The target was an MBL fold metallo-hydrolase.

Target sequence: MKPKIEEIDFGKVVINGENYRDKDLIVYWDGTIETREKSHTFSEKDFKSILKKKPETVIISTGFYDCVKVDNMIDVLGRLHKVKVIKSRTQEACKTFNELEGKIAIFIHPTC

Starting minibinder sequence: SEEEEKEFQEMKIILAEFNPFFMEAARQGDKKSMRAVMKTIKEIIEETKNPKIREFATKLLAMQRRIFAAQ

Backbone model:
Amino acid sequence: MKPKIEEIDFGKVVINGENYRDKDLIVYWDGTIETREKSHTFSEKDFKSILKKKPETVIISTGFYDCVKVDNMIDVLGRLHKVKVIKSRTQEACKTFNELEGKIAIFIHPTC
Amino acid sequence: SEEEEKEFQEMKIILAEFNPFFMEAARQGDKKSMRAVMKTIKEIIEETKNPKIREFATKLLAMQRRIFAAQ
Repeated sequence: MKPKIEEIDFGKVVINGENYRDKDLIVYWDGTIETREKSHTFSEKDFKSILKKKPETVIISTGFYDCVKVDNMIDVLGRLHKVKVIKSRTQEACKTFNELEGKIAIFIHPTC
Repeated sequence: SEEEEKEFQEMKIILAEFNPFFMEAARQGDKKSMRAVMKTIKEIIEETKNPKIREFATKLLAMQRRIFAAQ
């Protein structure tokens, strides 16, 4: 069952009753949750790693203040792999994840 | 086949979209970005079953490698 992002505040994400503080998250439609040390970079390697689970849509949060540098070729990579790419600030991105149905993966950068 | 030709024409458009990224990275001396594009083209070559795509992408990668080596 697709997890629900229950809370998203600066530096805090709550999913399935678990608190995640000051870490980047990747959340998949199958309930898989991965963490990484936060970074202001979302690279083609990060995107390709997410594609291994074969999502239909990848949501890339750019941070609360839009500080994440998203590799500019990711849109072309999305077309190559027939994956819809959505980029938005973190609160909007998490709302979109909760609202969409299907094979959705989200990258959550919960700080700047 | 007609299906292979349609797939090839669609892939040519996608492959051409990588060229401005590669050329801008080359202009700036950004070897990391150049390598990322070349790796993507190499993966297409390795994975495709369409010989027209393989041939086109192989020529593209060869050109990219020559530009990279001149950095």

The structures and binding effects described here may be plausible, but all were computed and none was measured.

Trial 1 made the mutation E43D in helix 2 of the binder, where E43 formed a salt bridge with the target's K48. It was predicted to be neutral, and the starting design remained the baseline. D43 kept the negative charge but had no lasting contact with the target, probably because aspartate is one methylene shorter. This suggested that the salt bridge contributed little.

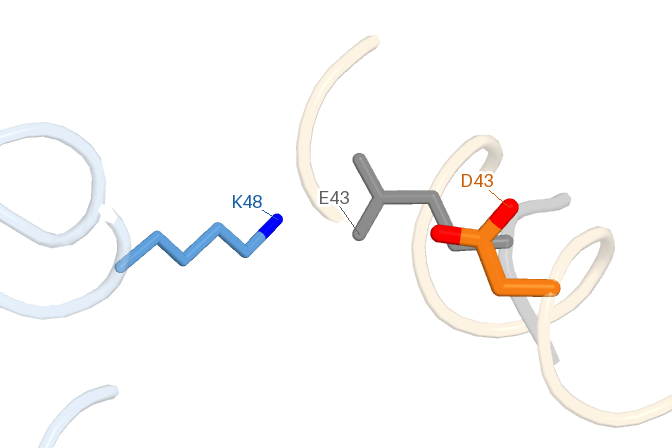
E43D near the target's K48, with the old side chain in gray, the new one in orange and the target residue in blue. Here and below, any dashes link polar atoms that lie close in one sampled model; the discussion ignores those that don't recur across predictions.

Trial 2 turned to binder helix 1 with I14Y, replacing an isoleucine that rested against the target's L80. The result was a large predicted loss. The binder could no longer be placed reliably on the target, so there were no new contacts to read. The tyrosine ring may have been too bulky for the space beside L80.

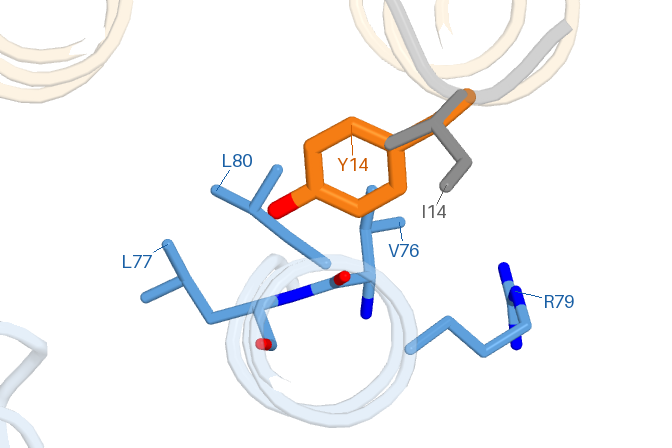
I14Y laid onto the baseline pose, with target residues V76, L77, R79 and L80.

In trial 3, I14D put aspartate at the same contact with the target's L80. This was predicted to be strongly deleterious, and no dependable model of the complex emerged. A carboxylate is costly to strip of water, and a neighboring leucine would presumably have offered it nothing in return.

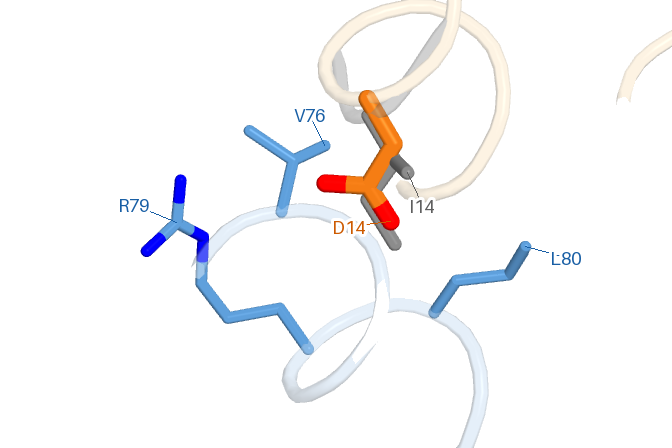
I14D superimposed on the baseline pose beside the target's V76, R79 and L80.

Trial 4 tested A36F in binder helix 2, where the alanine lay against the target's E44. The prediction showed essentially no change, and the mutation was not kept. F36 touched E44 and also reached the target's K48, M73 and L77, while the binder's T40 lost its hydrogen bond to K48. The added packing may have been offset by the cost of accommodating the ring.

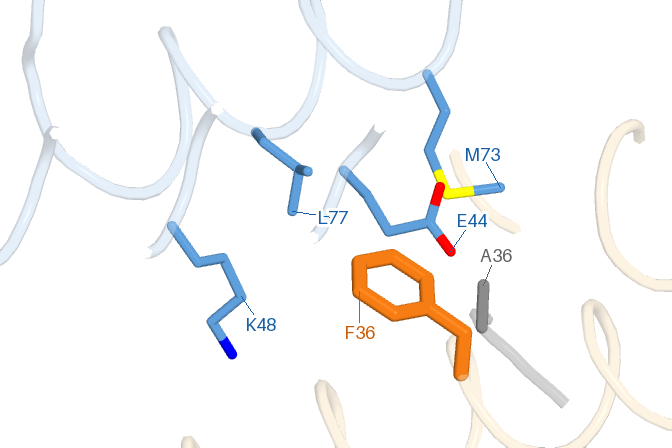
A36F with the target's E44, K48, M73 and L77.

One residue along, trial 5 introduced V37F at a binder valine that contacted the target's M73. A predicted loss followed, and the binding arrangement became uncertain. Valine probably already filled the room available against M73, so that an aromatic ring crowded the site.

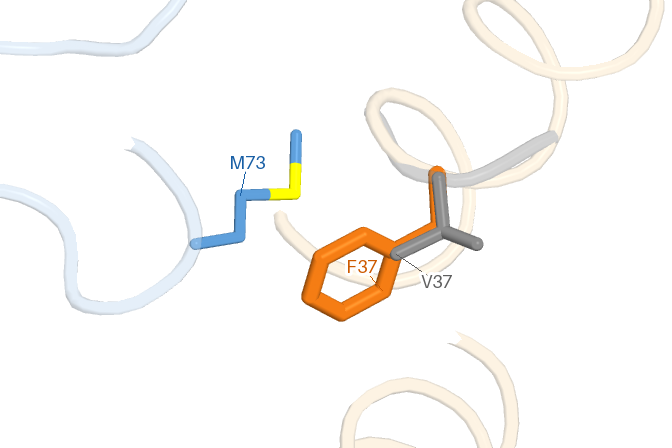
V37F laid onto the baseline pose next to the target's M73.

Trial 6 made E17G in binder helix 1. The glutamate had lain along the target's V76 and formed a salt bridge with its R79. Removing the side chain brought a large predicted loss and left no trustworthy pose. Glycine could supply neither interaction, and its flexibility may also have destabilized the helix.

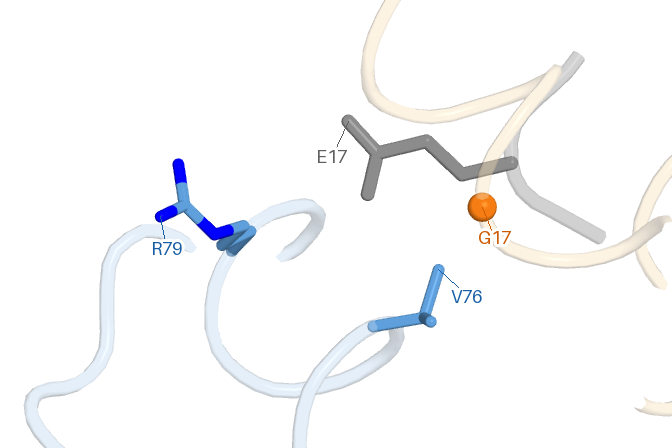
E17G with target residues V76 and R79.

Trial 7, E17Y, offered the target's V76 and R79 an aromatic ring in place of that glutamate. It was predicted to be highly deleterious, and the complex could not be modelled with confidence. Tyrosine can both pack and form hydrogen bonds, but its rigid ring may not have suited the geometry here.

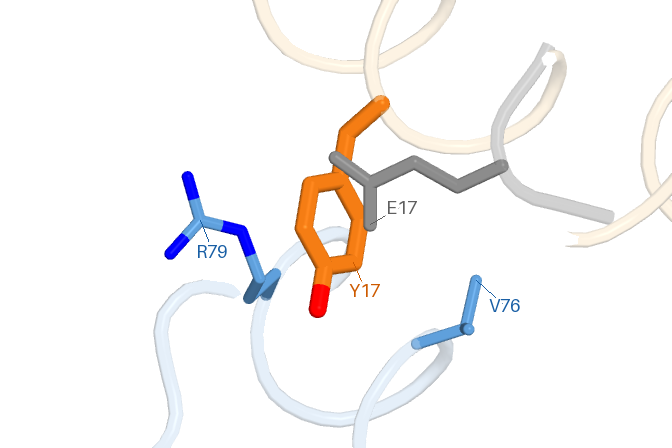
E17Y beside V76 and R79 of the target.

With E17K, trial 8 reversed the charge of the binder residue paired with the target's R79. The predicted loss was again large, with no well-defined placement of the binder. Lysine had a carbon chain that might have lain along the target's V76, but its positive tip was likely repelled by R79.

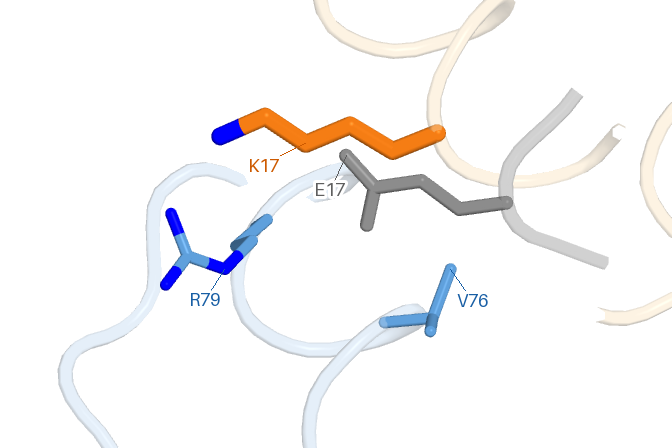
E17K and the target's V76 and R79.

Trial 9 made F18Y in binder helix 1, where the phenylalanine nestled among the target's M73, V76 and L77. Adding this single hydroxyl gave a large predicted loss. No reliable structure was available to show why, but the original surroundings were nonpolar, and a hydroxyl there would plausibly have lacked both room and a hydrogen-bonding partner.

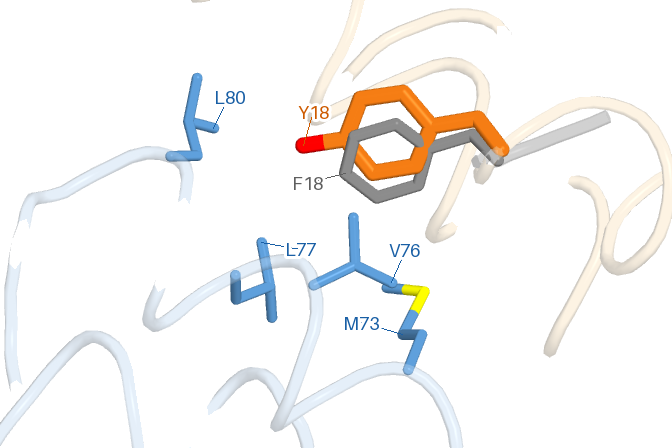
F18Y superimposed on the baseline pose, with target residues M73, V76, L77 and L80.

Trial 10 moved a turn further along that helix with F21M, changing a residue that touched the target's N72, M73 and V76. The mutation was predicted to be neutral, so the baseline stood. M21 retained those partners, although the binder's F18 lost touch with the target's L77. An aromatic ring was apparently unnecessary at position 21.

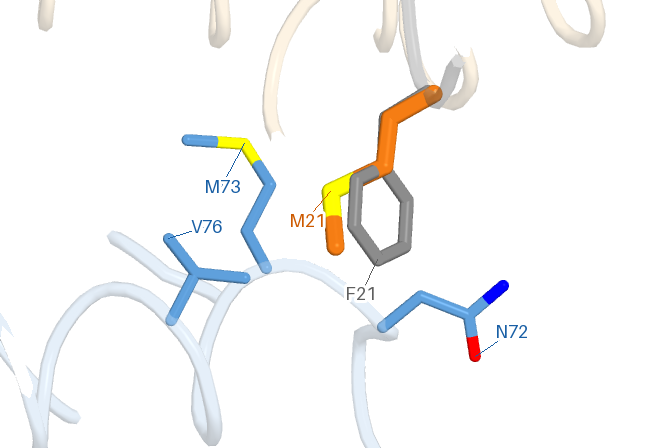
F21M with the target's N72, M73 and V76.

In trial 11, E17R substituted arginine for the binder glutamate that met the target's V76 and R79. It was predicted to be strongly deleterious, and the pose was left unresolved. As with lysine, the likely difficulty was that an attraction to R79 had been exchanged for a repulsion.

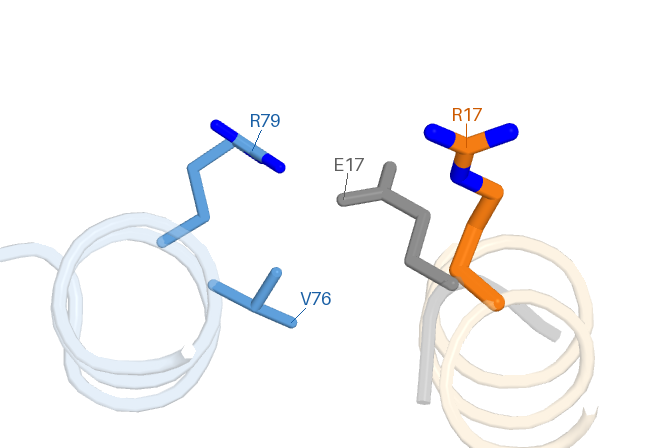
E17R laid onto the baseline pose near the target's V76 and R79.

Trial 12, I14V, removed one carbon from the binder isoleucine that touched the target's L80. This produced a predicted loss, milder than with tyrosine or aspartate. V14 still reached L80, so the contacts alone did not explain the result. Taken together, the substitutions suggested that this position needed a hydrophobic side chain of about isoleucine's size.

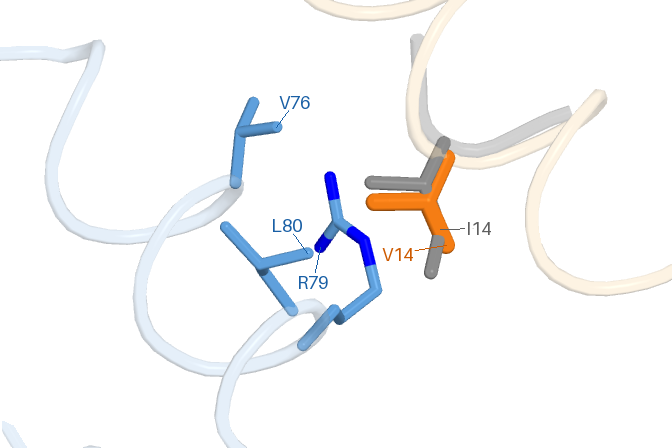
I14V with target residues V76, R79 and L80.

Trial 13 introduced F21K where the binder's ring met the target's N72, M73 and V76. The outcome was a large predicted loss, without a credible bound structure. Since the similarly flexible methionine had been tolerated, the probable cause was a charge placed against a mostly nonpolar surface.

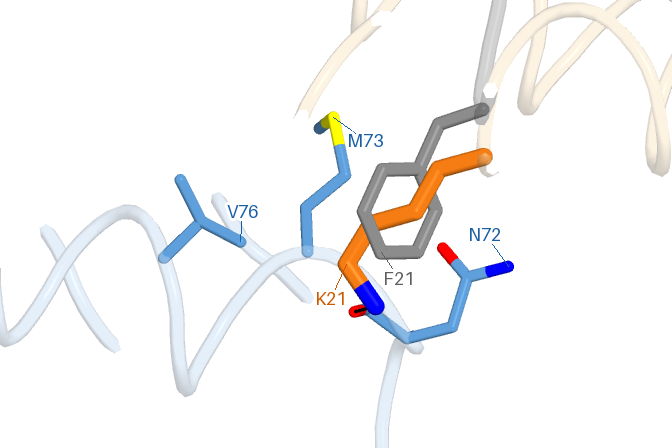
F21K beside N72, M73 and V76 of the target.

Trial 14 tried E17S, putting a small polar residue in place of the binder glutamate that spanned the target's V76 and R79. The mutation was predicted to be highly deleterious, and the binder's position became indeterminate. Serine can form hydrogen bonds, but it was probably too short to cover V76 and reach R79.

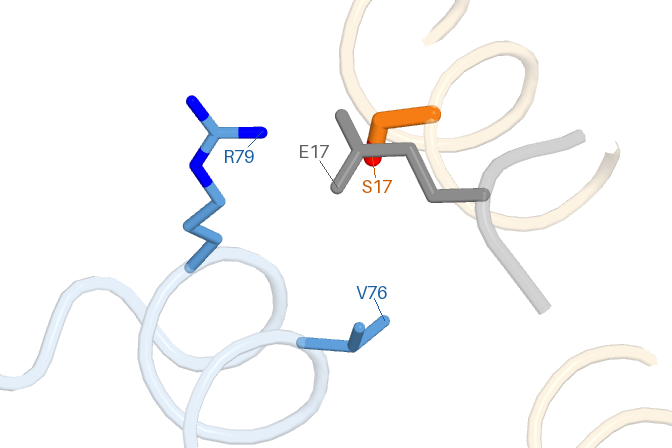
E17S with the target's V76 and R79.

Trial 15 made F21L, again replacing the binder ring that lay on the target's N72, M73 and V76. It yielded a large predicted gain and became the new baseline. L21 kept the same partners, while A36 and T40 on binder helix 2 came into contact with the target's M73. Compact, branched leucine may have let the binder settle more closely around M73 than phenylalanine or the longer methionine did, without the burden of lysine's charge. A mutation on one helix had thus changed the contacts of another.

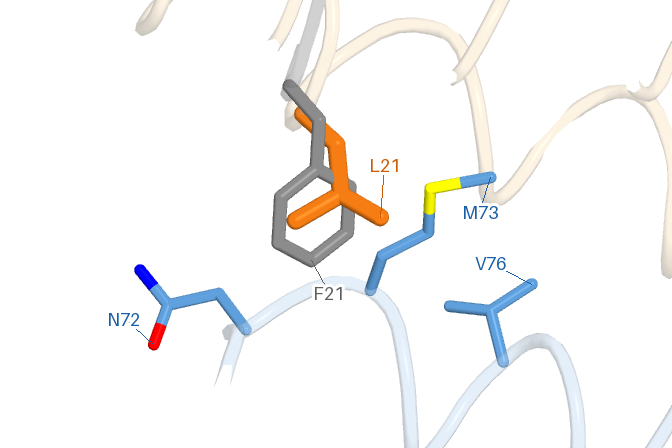
F21L with target residues N72, M73 and V76.

Trial 16 added E10F to the design carrying L21. The binder's E10, in helix 1, had made no persistent contact with the target. A large predicted loss resulted, and no pose could be trusted. The contacts offered no explanation, though exchanging a charged residue for an aromatic one might have disturbed the binder itself or encouraged competing ways of docking.

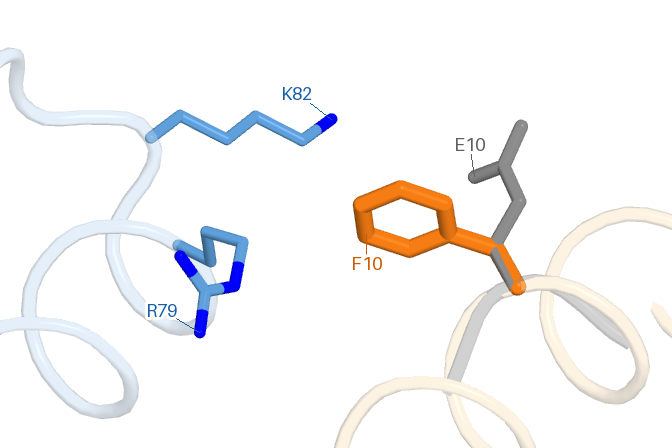
E10F superimposed on the baseline pose, with the target's R79 and K82.

In trial 17, E17Q converted the binder glutamate that engaged the target's V76 and R79 into its amide. This was predicted to be neutral, and E17 was retained. Q17 lay against both target residues and formed a hydrogen bond to R79. Negative charge therefore seemed dispensable, at least with L21 present. Glutamate and glutamine share a length and a hydrogen-bond-accepting tip, a combination missing from glycine, serine, tyrosine, lysine and arginine.

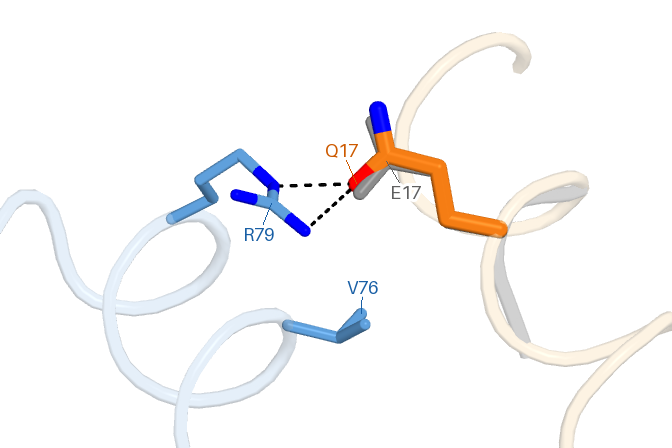
E17Q next to the target's V76 and R79.

Trial 18 tested K39R in binder helix 2, where the lysine had no consistent partner on the target. The mutation was predicted to be beneficial and joined F21L in the baseline. R39 formed a salt bridge with the target's E44, although it also approached the target's positively charged K45 and K48. Arginine's longer reach and broad guanidinium group probably allowed a pairing with E44 that outweighed the repulsion.

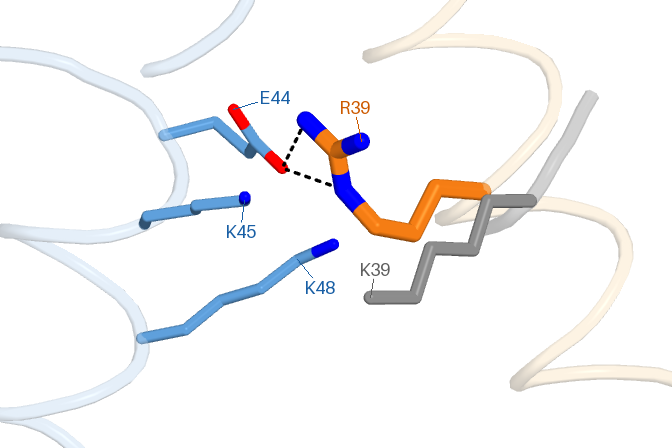
K39R with target residues E44, K45 and K48.

Trial 19 made A36S, adding a hydroxyl to the binder alanine that now touched the target's E44 and M73. There was a predicted loss, and the alanine stayed. S36 formed a hydrogen bond to E44 but gave up alanine's packing, and the binder's T40 lost its hydrogen bond to the target's K48. Meanwhile, binder E17 gained packing against target R79, and binder R39 was no longer close to target K45. Because the T40 bond had also vanished with the neutral A36F, albeit on an earlier baseline, the loss of nonpolar contact at position 36 seemed the likelier cause.

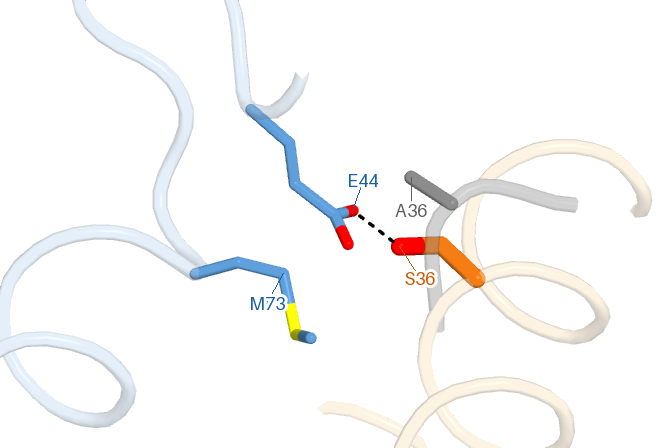
A36S beside the target's E44 and M73.

The best design overall carried F21L and K39R. It showed a large predicted gain over the starting binder, and its interface was modelled with confidence.

Final sequence: SEEEEKEFQEMKIILAEFNPLFMEAARQGDKKSMRAVMRTIKEIIEETKNPKIREFATKLLAMQRRIFAAQ

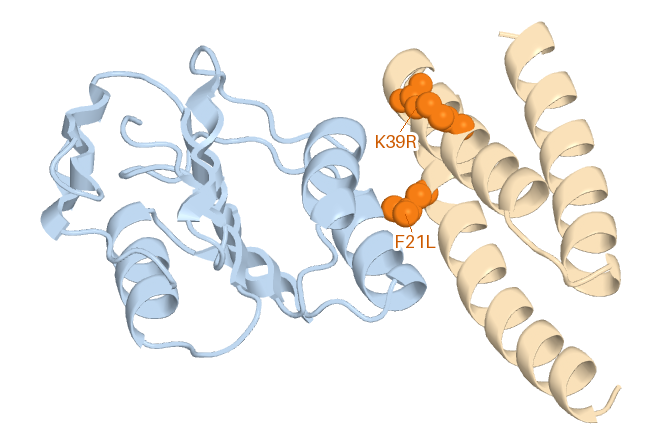
The whole final complex, with the target in pale blue, the binder in pale orange and the changed side chains, L21 and R39, as orange spheres.

The predictions favored a binder that fitted closely over the target's helical, hydrophobic patch around M73, V76 and L80. In the final model, the binder's F18 covered M73 and V76, its L21, A36 and V37 gathered around M73, and its M11, I14 and I44 met L80, although M11 and I44 were never varied. Shape appeared to matter as much as hydrophobicity. Among the residues tried, the preferences were isoleucine at binder position 14, phenylalanine at 18, leucine at 21, valine at 37 and a nonpolar side chain at 36.

Around that patch, the predictions favored glutamate or glutamine at binder position 17, to lie along the target's V76 and engage its R79, and arginine at 39, to pair with the target's E44. The salt bridge from binder E43 to target K48 seemed expendable. The binder changes to avoid were aromatic rings at 10, 14, 17 or 37, charges at 14 or 21, added hydroxyls at 18 or 36, a smaller side chain at 14, and short or positively charged residues at 17.